The starting design is a 65-residue minibinder that lays two helices against the bacterial small ribosomal subunit protein bS6. All structures and outcomes here are computed predictions, and none comes from an assay.

Target: MNTTTPHRRLYETTVIINAALEDADIRATIDRFKEYIVSHGGEVLLFYELGKRRLAYPIKKRNNGYYVYAAYEAHPTALPLLERLFLLEENFLRHLTLQIDPTILAYRRQHPPQSGQLIPETVRAAQPISEEEFADEVEEEVADEGEAEEEEEV

Starting design: GRRVIEIKGRVEPSQLANVLFYAFMYLAMVDPEADAELERLIARLREAQRRNESHDVDFRVEYEQ

Predicted starting complex, target first:
């Protein structure tokens, strides 16, 4: 009678919330994010409120986003439904849902994404996932020095 | 200063989630043209993730700090 039932999977979703909202409305939107997951049978394992970040260009006429991260376990059939909810939420500027494994989950738990400085730190210092990923990401930092001249800086 | 995201090589299935997470964290920090390219990359890598397949990538974007 013993069988492996790998029907539930681990997922993570990162959302960018409209940060032009009042703080109470941002809070309500964060709470709705978690509620979407739980109401569709998701079990939330990690939940990180990463804070406000300046966007390089307006998304839906907004220059700032509030980033939130969730890792959760859910049945794969819930994912299309969750994705639909995330798309319909007017205060989610963008979102990304990924399937992950226990190694990634453990990494996220041990190294919570940082508010404010996450992007640079994650690029250069966070290499603990796998050797193949290290190889892929090292070159990003080398290329950074000589070429970025102009985007928006004036 | 100015920063560059450059992803080259084969991304193995075990790396896809982390690469995708990382690319997404940069998505809203680049100009709209680069952002559209990054969205297309994310879509391709998500499909590779669903299929548990490696994917060859050659992607480059510059952004502000």

On the binder's first helix, Phe21 packs against target Tyr69, Arg108 and Pro113, while Phe24 rests on the target's strands. On the second, Asp35 and Glu39 form salt bridges with target Arg94, and Gln49 hydrogen-bonds to the backbone of target Gln99.

## Positions 17 and 29

What does Ala17→Pro/Met29→Gln do? It is predicted to boost binding, and becomes the current lead. In the first helix, Ala17 only grazes the target, whereas proline packs on target Ile104, a plausible partner for its nonpolar ring. In the following loop, Gln29 gives up methionine's packing on target Ile119. The pose shifts, and binder Tyr26 loses its hydrogen bond to that residue's backbone. Neither swap can be credited alone.

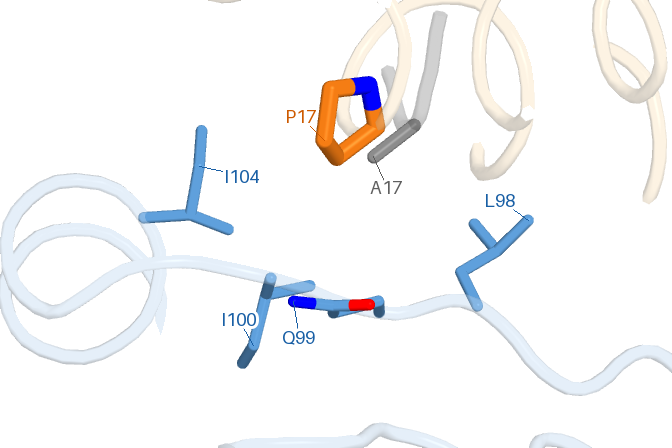
Ala17→Pro beside target Leu98, Gln99, Ile100 and Ile104, with the old side chain gray, the new one orange and target residues blue. The close-ups each come from a single predicted structure, whose polar contacts are dashed; the text follows the consensus of the predictions, so the two can differ.

## Positions 7 and 29

How does Ile7→Pro/Gln29→Glu fare? Predicted affinity falls sharply, and no reliable pose emerges. Ile7 packs on target Val123 and Gln127 from a binder strand, which proline, lacking a backbone NH, may disrupt. Gln29 sits lightly against target Arg53 and Arg54, but the apparently complementary charge does not rescue the variant.

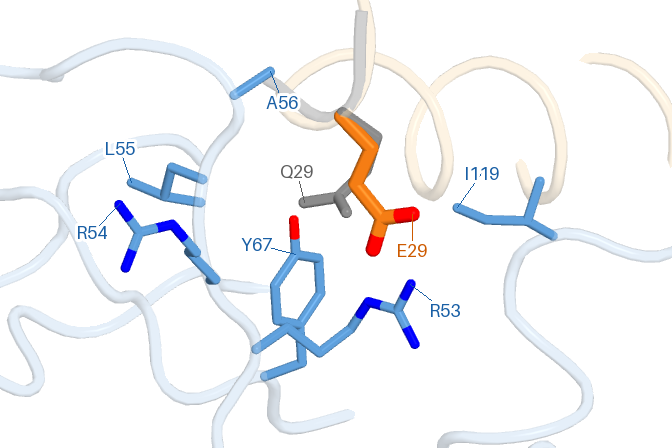
Gln29→Glu, laid onto the earlier pose, near target Arg53, Arg54 and Tyr67.

## Positions 7 and 49

And Ile7→Asn/Gln49→Ile? This variant comes out far behind in the prediction, also without a dependable pose. Asparagine replaces the nonpolar group that meets target Val123, and isoleucine's side chain cannot make Gln49's hydrogen bond to target Gln99. Either could matter.

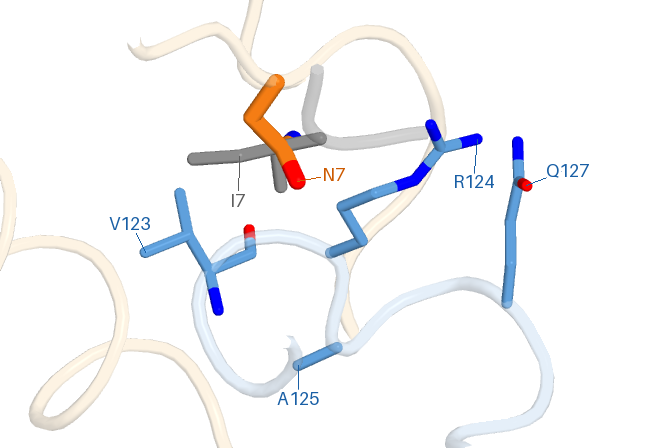
Ile7→Asn near target Val123, Arg124, Ala125 and Gln127.

## Position 49

What happens with Gln49→His alone? Predicted affinity rises, making this the current lead. As the pose shifts, histidine keeps the hydrogen bond to the backbone of target Gln99 and adds packing on target Leu98. A ring with polar edges and a flat face seems suited to doing both jobs.

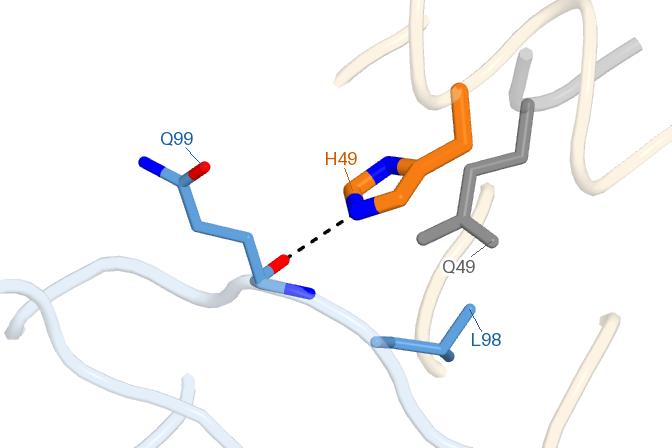
Gln49→His beside target Leu98 and Gln99.

## Positions 26 and 37

Where does Tyr26→Gln/Glu37→Arg leave the design? It comes out ahead in the prediction and takes over as the current lead. In the previous lead, Tyr26 packs on target Ile119 and Pro120 and again hydrogen-bonds to the Ile119 backbone. Glutamine has no stable contact, nor does either residue at 37, and binder Ile7 leaves target Val123 as the pose moves. These contacts do not explain the gain.

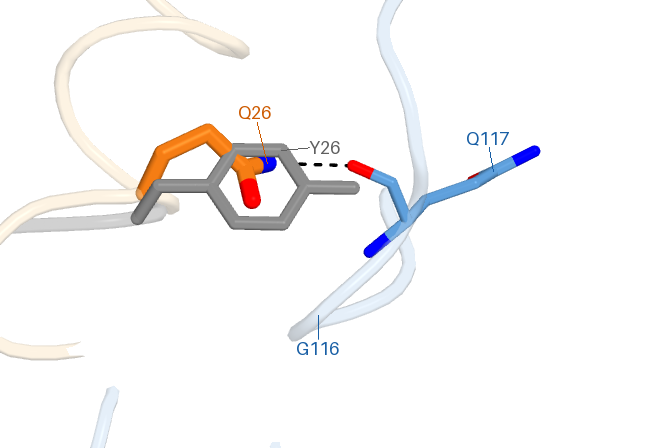
Tyr26→Gln near target Gly116 and Gln117, with the old binder laid onto the new pose.

## Positions 36 and 49

What follows from Ala36→Glu/His49→Met? The pair is predicted to diminish binding greatly. Position 36 makes no lasting contact either way. Methionine still packs on target Leu98 but loses the hydrogen bond to target Gln99, even as binder Arg46 gains one to the backbone of target Thr97. Together with the isoleucine variant, this suggests that 49 needs a polar group, though neither swap is tested alone.

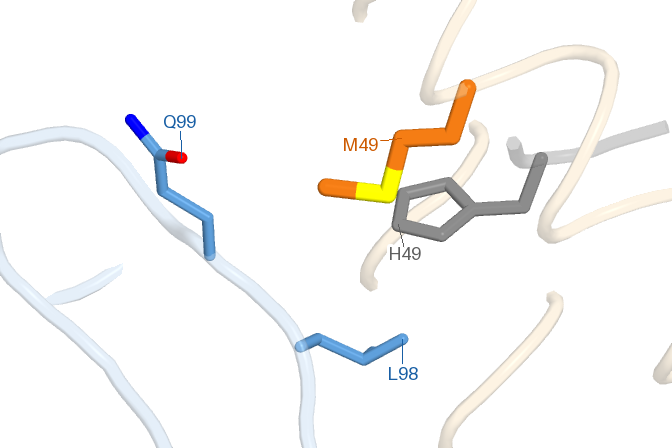
His49→Met beside target Leu98 and Gln99.

## Positions 6 and 39

How about Glu6→Lys/Glu39→Met? Predicted affinity falls. On the binder's strand, Lys6 brushes target Asp136, where glutamate has no stable partner. On the second helix, uncharged methionine gives up the salt bridge to target Arg94, which is the likelier cost.

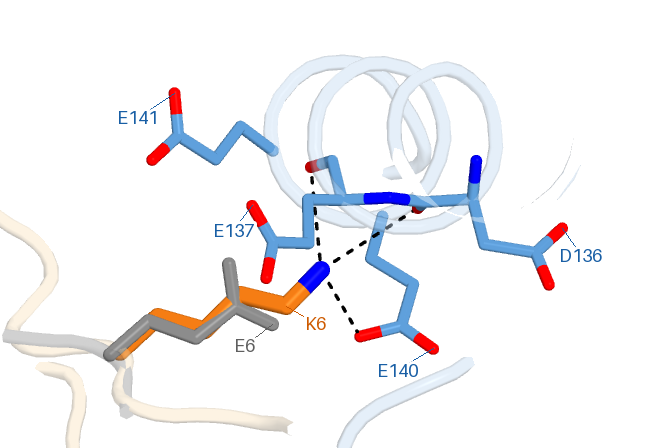
Glu6→Lys near target Asp136, Glu137, Glu140 and Glu141, with the old binder laid onto the new pose.

## Positions 35 and 44

What does the model make of Asp35→Met/Arg44→Phe? The variant comes out behind. Asp35 both packs on and hydrogen-bonds to target Tyr57, while methionine packs on target Ile59 instead. Position 44 stays out of steady contact. New packing by binder Ala28 and Asp31 apparently fails to compensate, perhaps because the polar link is gone.

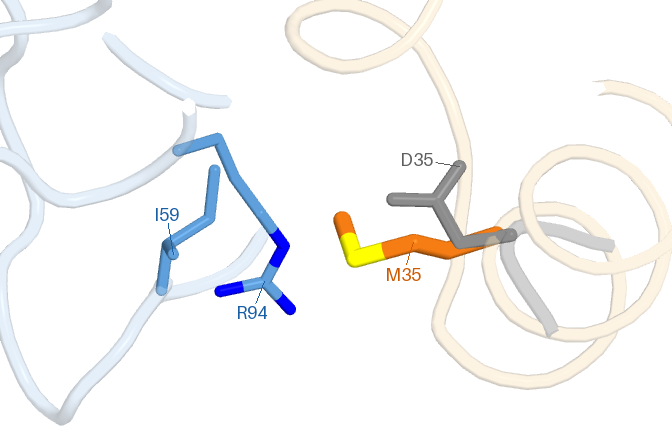
Asp35→Met near target Ile59 and Arg94, with the old binder laid onto the new pose.

## Positions 31 and 42

How does Asp31→Leu/Ile42→Val compare? Predicted affinity drops steeply. Position 42 skims target Leu96 before and after. Loop residue 31 trades a light touch on target Tyr57 for a backbone hydrogen bond to target Arg94. In the shifted pose, binder Ala28 loses its backbone bond to target Ala56 and binder Asp35 lets go of target Tyr57, so the loop's seating may matter more than the contacts gained.

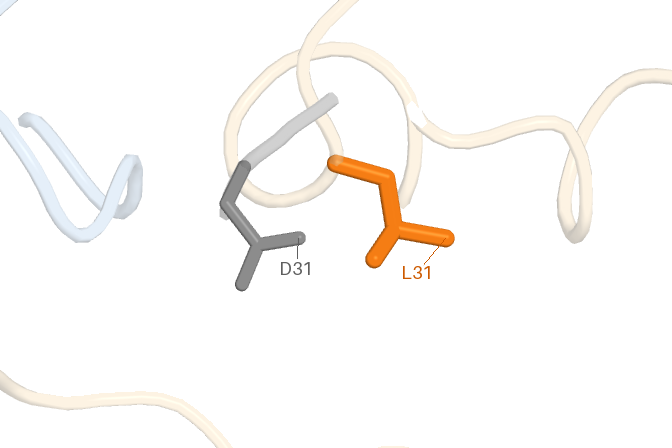
Asp31→Leu, with the old binder laid onto the new pose and no target residue close enough to draw.

## Positions 20 and 29

What if the swaps are Leu20→Val/Gln29→Val? They are predicted to diminish binding substantially. Val20 retains leucine's packing on target Leu98 and adds target Leu96. But Gln29 hydrogen-bonds to target Arg53 in the current lead, and valine's side chain cannot. That loss may contribute, as may valine's poorer fit in a helix at 20.

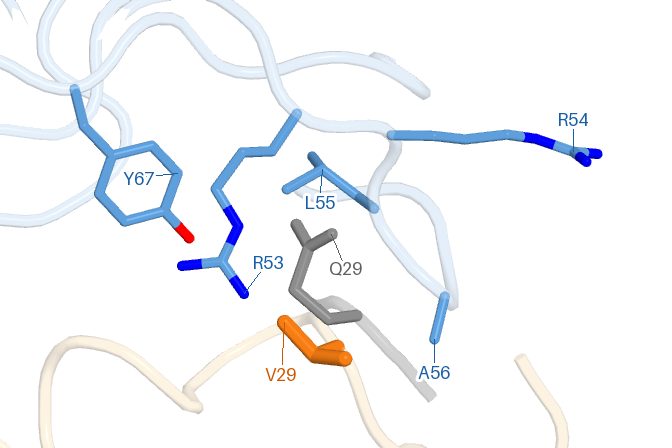
Gln29→Val near target Arg53, Arg54 and Ala56.

## Positions 3 and 19

What comes of Arg3→Pro/Val19→Phe? The prediction puts it far behind. Phe19 packs on target Val123 and Phe134, where valine only brushes Val123, and Pro3 loses arginine's faint contact with target Leu118. Proline may disturb the binder's strand, or the larger ring may displace the binder; the added packing is not enough.

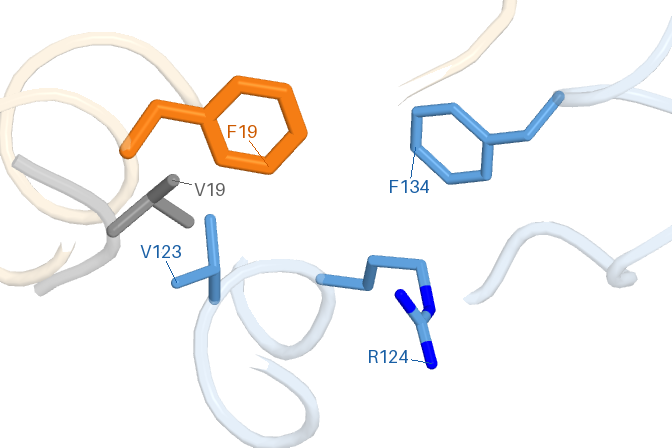
Val19→Phe beside target Val123, Arg124 and Phe134.

## Positions 7 and 40

And what of Ile7→Val/Arg40→Ile? Predicted affinity falls. Neither original residue holds a steady contact in the current lead, and afterwards there is only Val7 grazing target Ala126. The contacts offer little explanation, so the cause may lie within the binder's own fold.

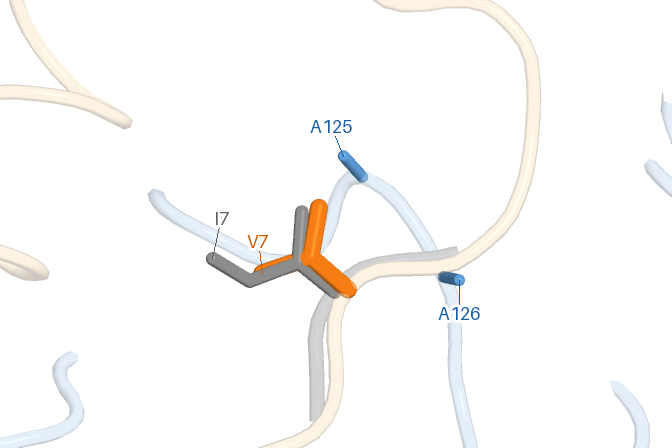
Ile7→Val near target Ala125 and Ala126, with the old binder laid onto the new pose.

## Position 21

What does Phe21→Lys do by itself? It is predicted to diminish binding. Lysine still packs on target Tyr69 and Arg108 but loses the ring's contacts with target Thr14 and Pro113. A slender chain probably covers this patch less well, and it brings a positive charge near the arginine.

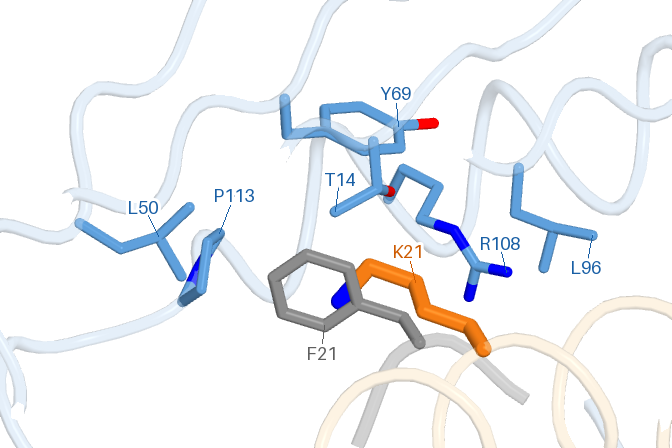
Phe21→Lys among target Thr14, Tyr69, Arg108 and Pro113.

## Positions 8 and 44

How does Lys8→Gly/Arg44→Tyr turn out? It comes out far behind in the prediction. Neither position has a steady target contact before or after, though the pose moves and binder Met25 picks up target Leu118. Glycine may loosen the binder's strand, but the interface does not account for the drop.

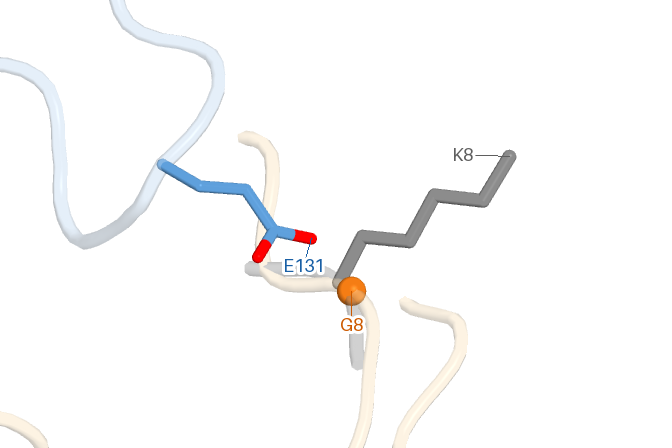
Lys8→Gly near target Glu131, with the old binder laid onto the new pose.

## Position 41

What about Leu41→Trp alone? Predicted affinity falls a long way. Neither side chain makes lasting contact with the target, yet the pose shifts and binder Leu27 gains a backbone hydrogen bond to target Tyr67. The effect is probably indirect, perhaps through how the second helix packs within the binder.

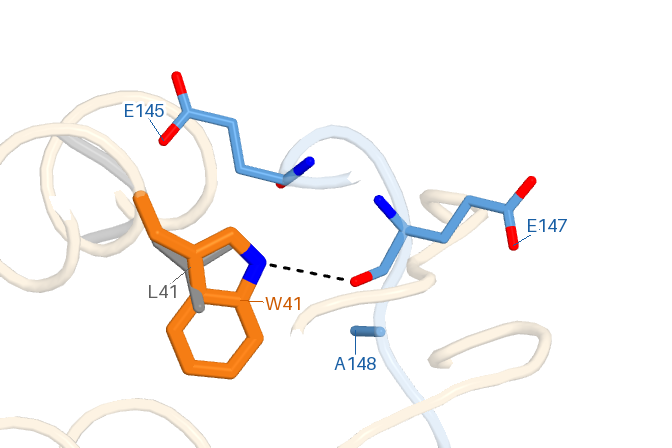
Leu41→Trp near target Glu145, Glu147 and Ala148, with the old binder laid onto the new pose.

## Positions 41 and 42

Where does Leu41→Ile/Ile42→Lys land? Far behind in the prediction, with no trustworthy pose. Ile42 only skims target Leu96, and Leu41 has no steady target partner. A branched residue at 41 and a charge at 42 could each unsettle the binder's helix packing, but their effects cannot be separated.

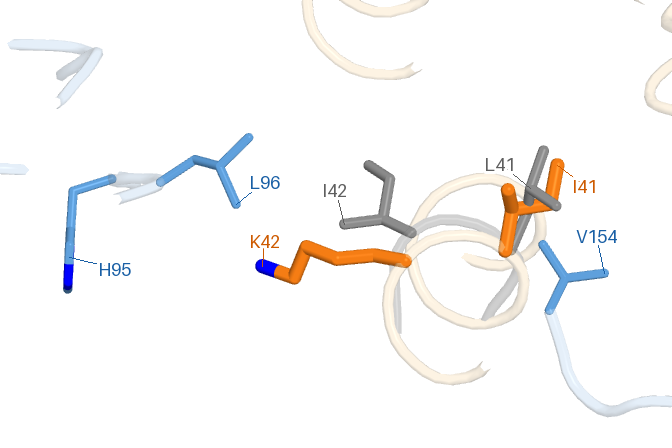
Leu41→Ile/Ile42→Lys, laid onto the earlier pose, near target His95, Leu96 and Val154.

## What the target wants

The best design carries Ala17→Pro/Tyr26→Gln/Met29→Gln/Glu37→Arg/Gln49→His. It comes out far ahead of the start in the prediction, with a confidently modelled interface.

Final design: GRRVIEIKGRVEPSQLPNVLFYAFMQLAQVDPEADARLERLIARLREAHRRNESHDVDFRVEYEQ

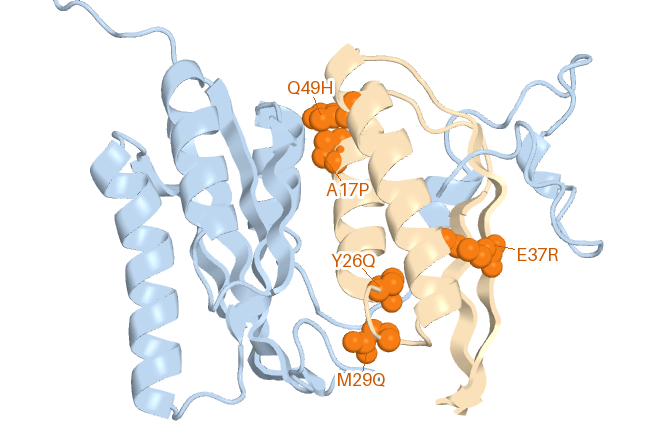
The final complex, with the target pale blue, the binder pale orange and side chains that differ from the start as orange spheres.

The predictions favor a nonpolar face on the binder's first helix: Pro17 against target Ile100 and Ile104, Leu20 on target Leu98, and aromatic rings at 21 and 24. Phenylalanine beats lysine at 21 in a direct comparison, while Phe24, covering target Thr14, Ile16 and Arg94 through Leu96, is never varied.

Around that face, they favor well-placed polar groups. The best-supported choice is His49, which packs on target Leu98 while bonding to the backbone of target Gln99. Paired swaps also point to keeping Gln29 for target Arg53, Asp35 for target Tyr57 and Glu39 for target Arg94, along with the loop geometry that joins binder Ala28 to target Ala56.

The predictions discourage replacing those polar groups with purely nonpolar ones, putting proline or glycine into the binder's first strand, and disturbing Leu41 or Ile42, though most of that evidence comes from combined swaps. Even a position that hardly meets the target can matter to predicted binding.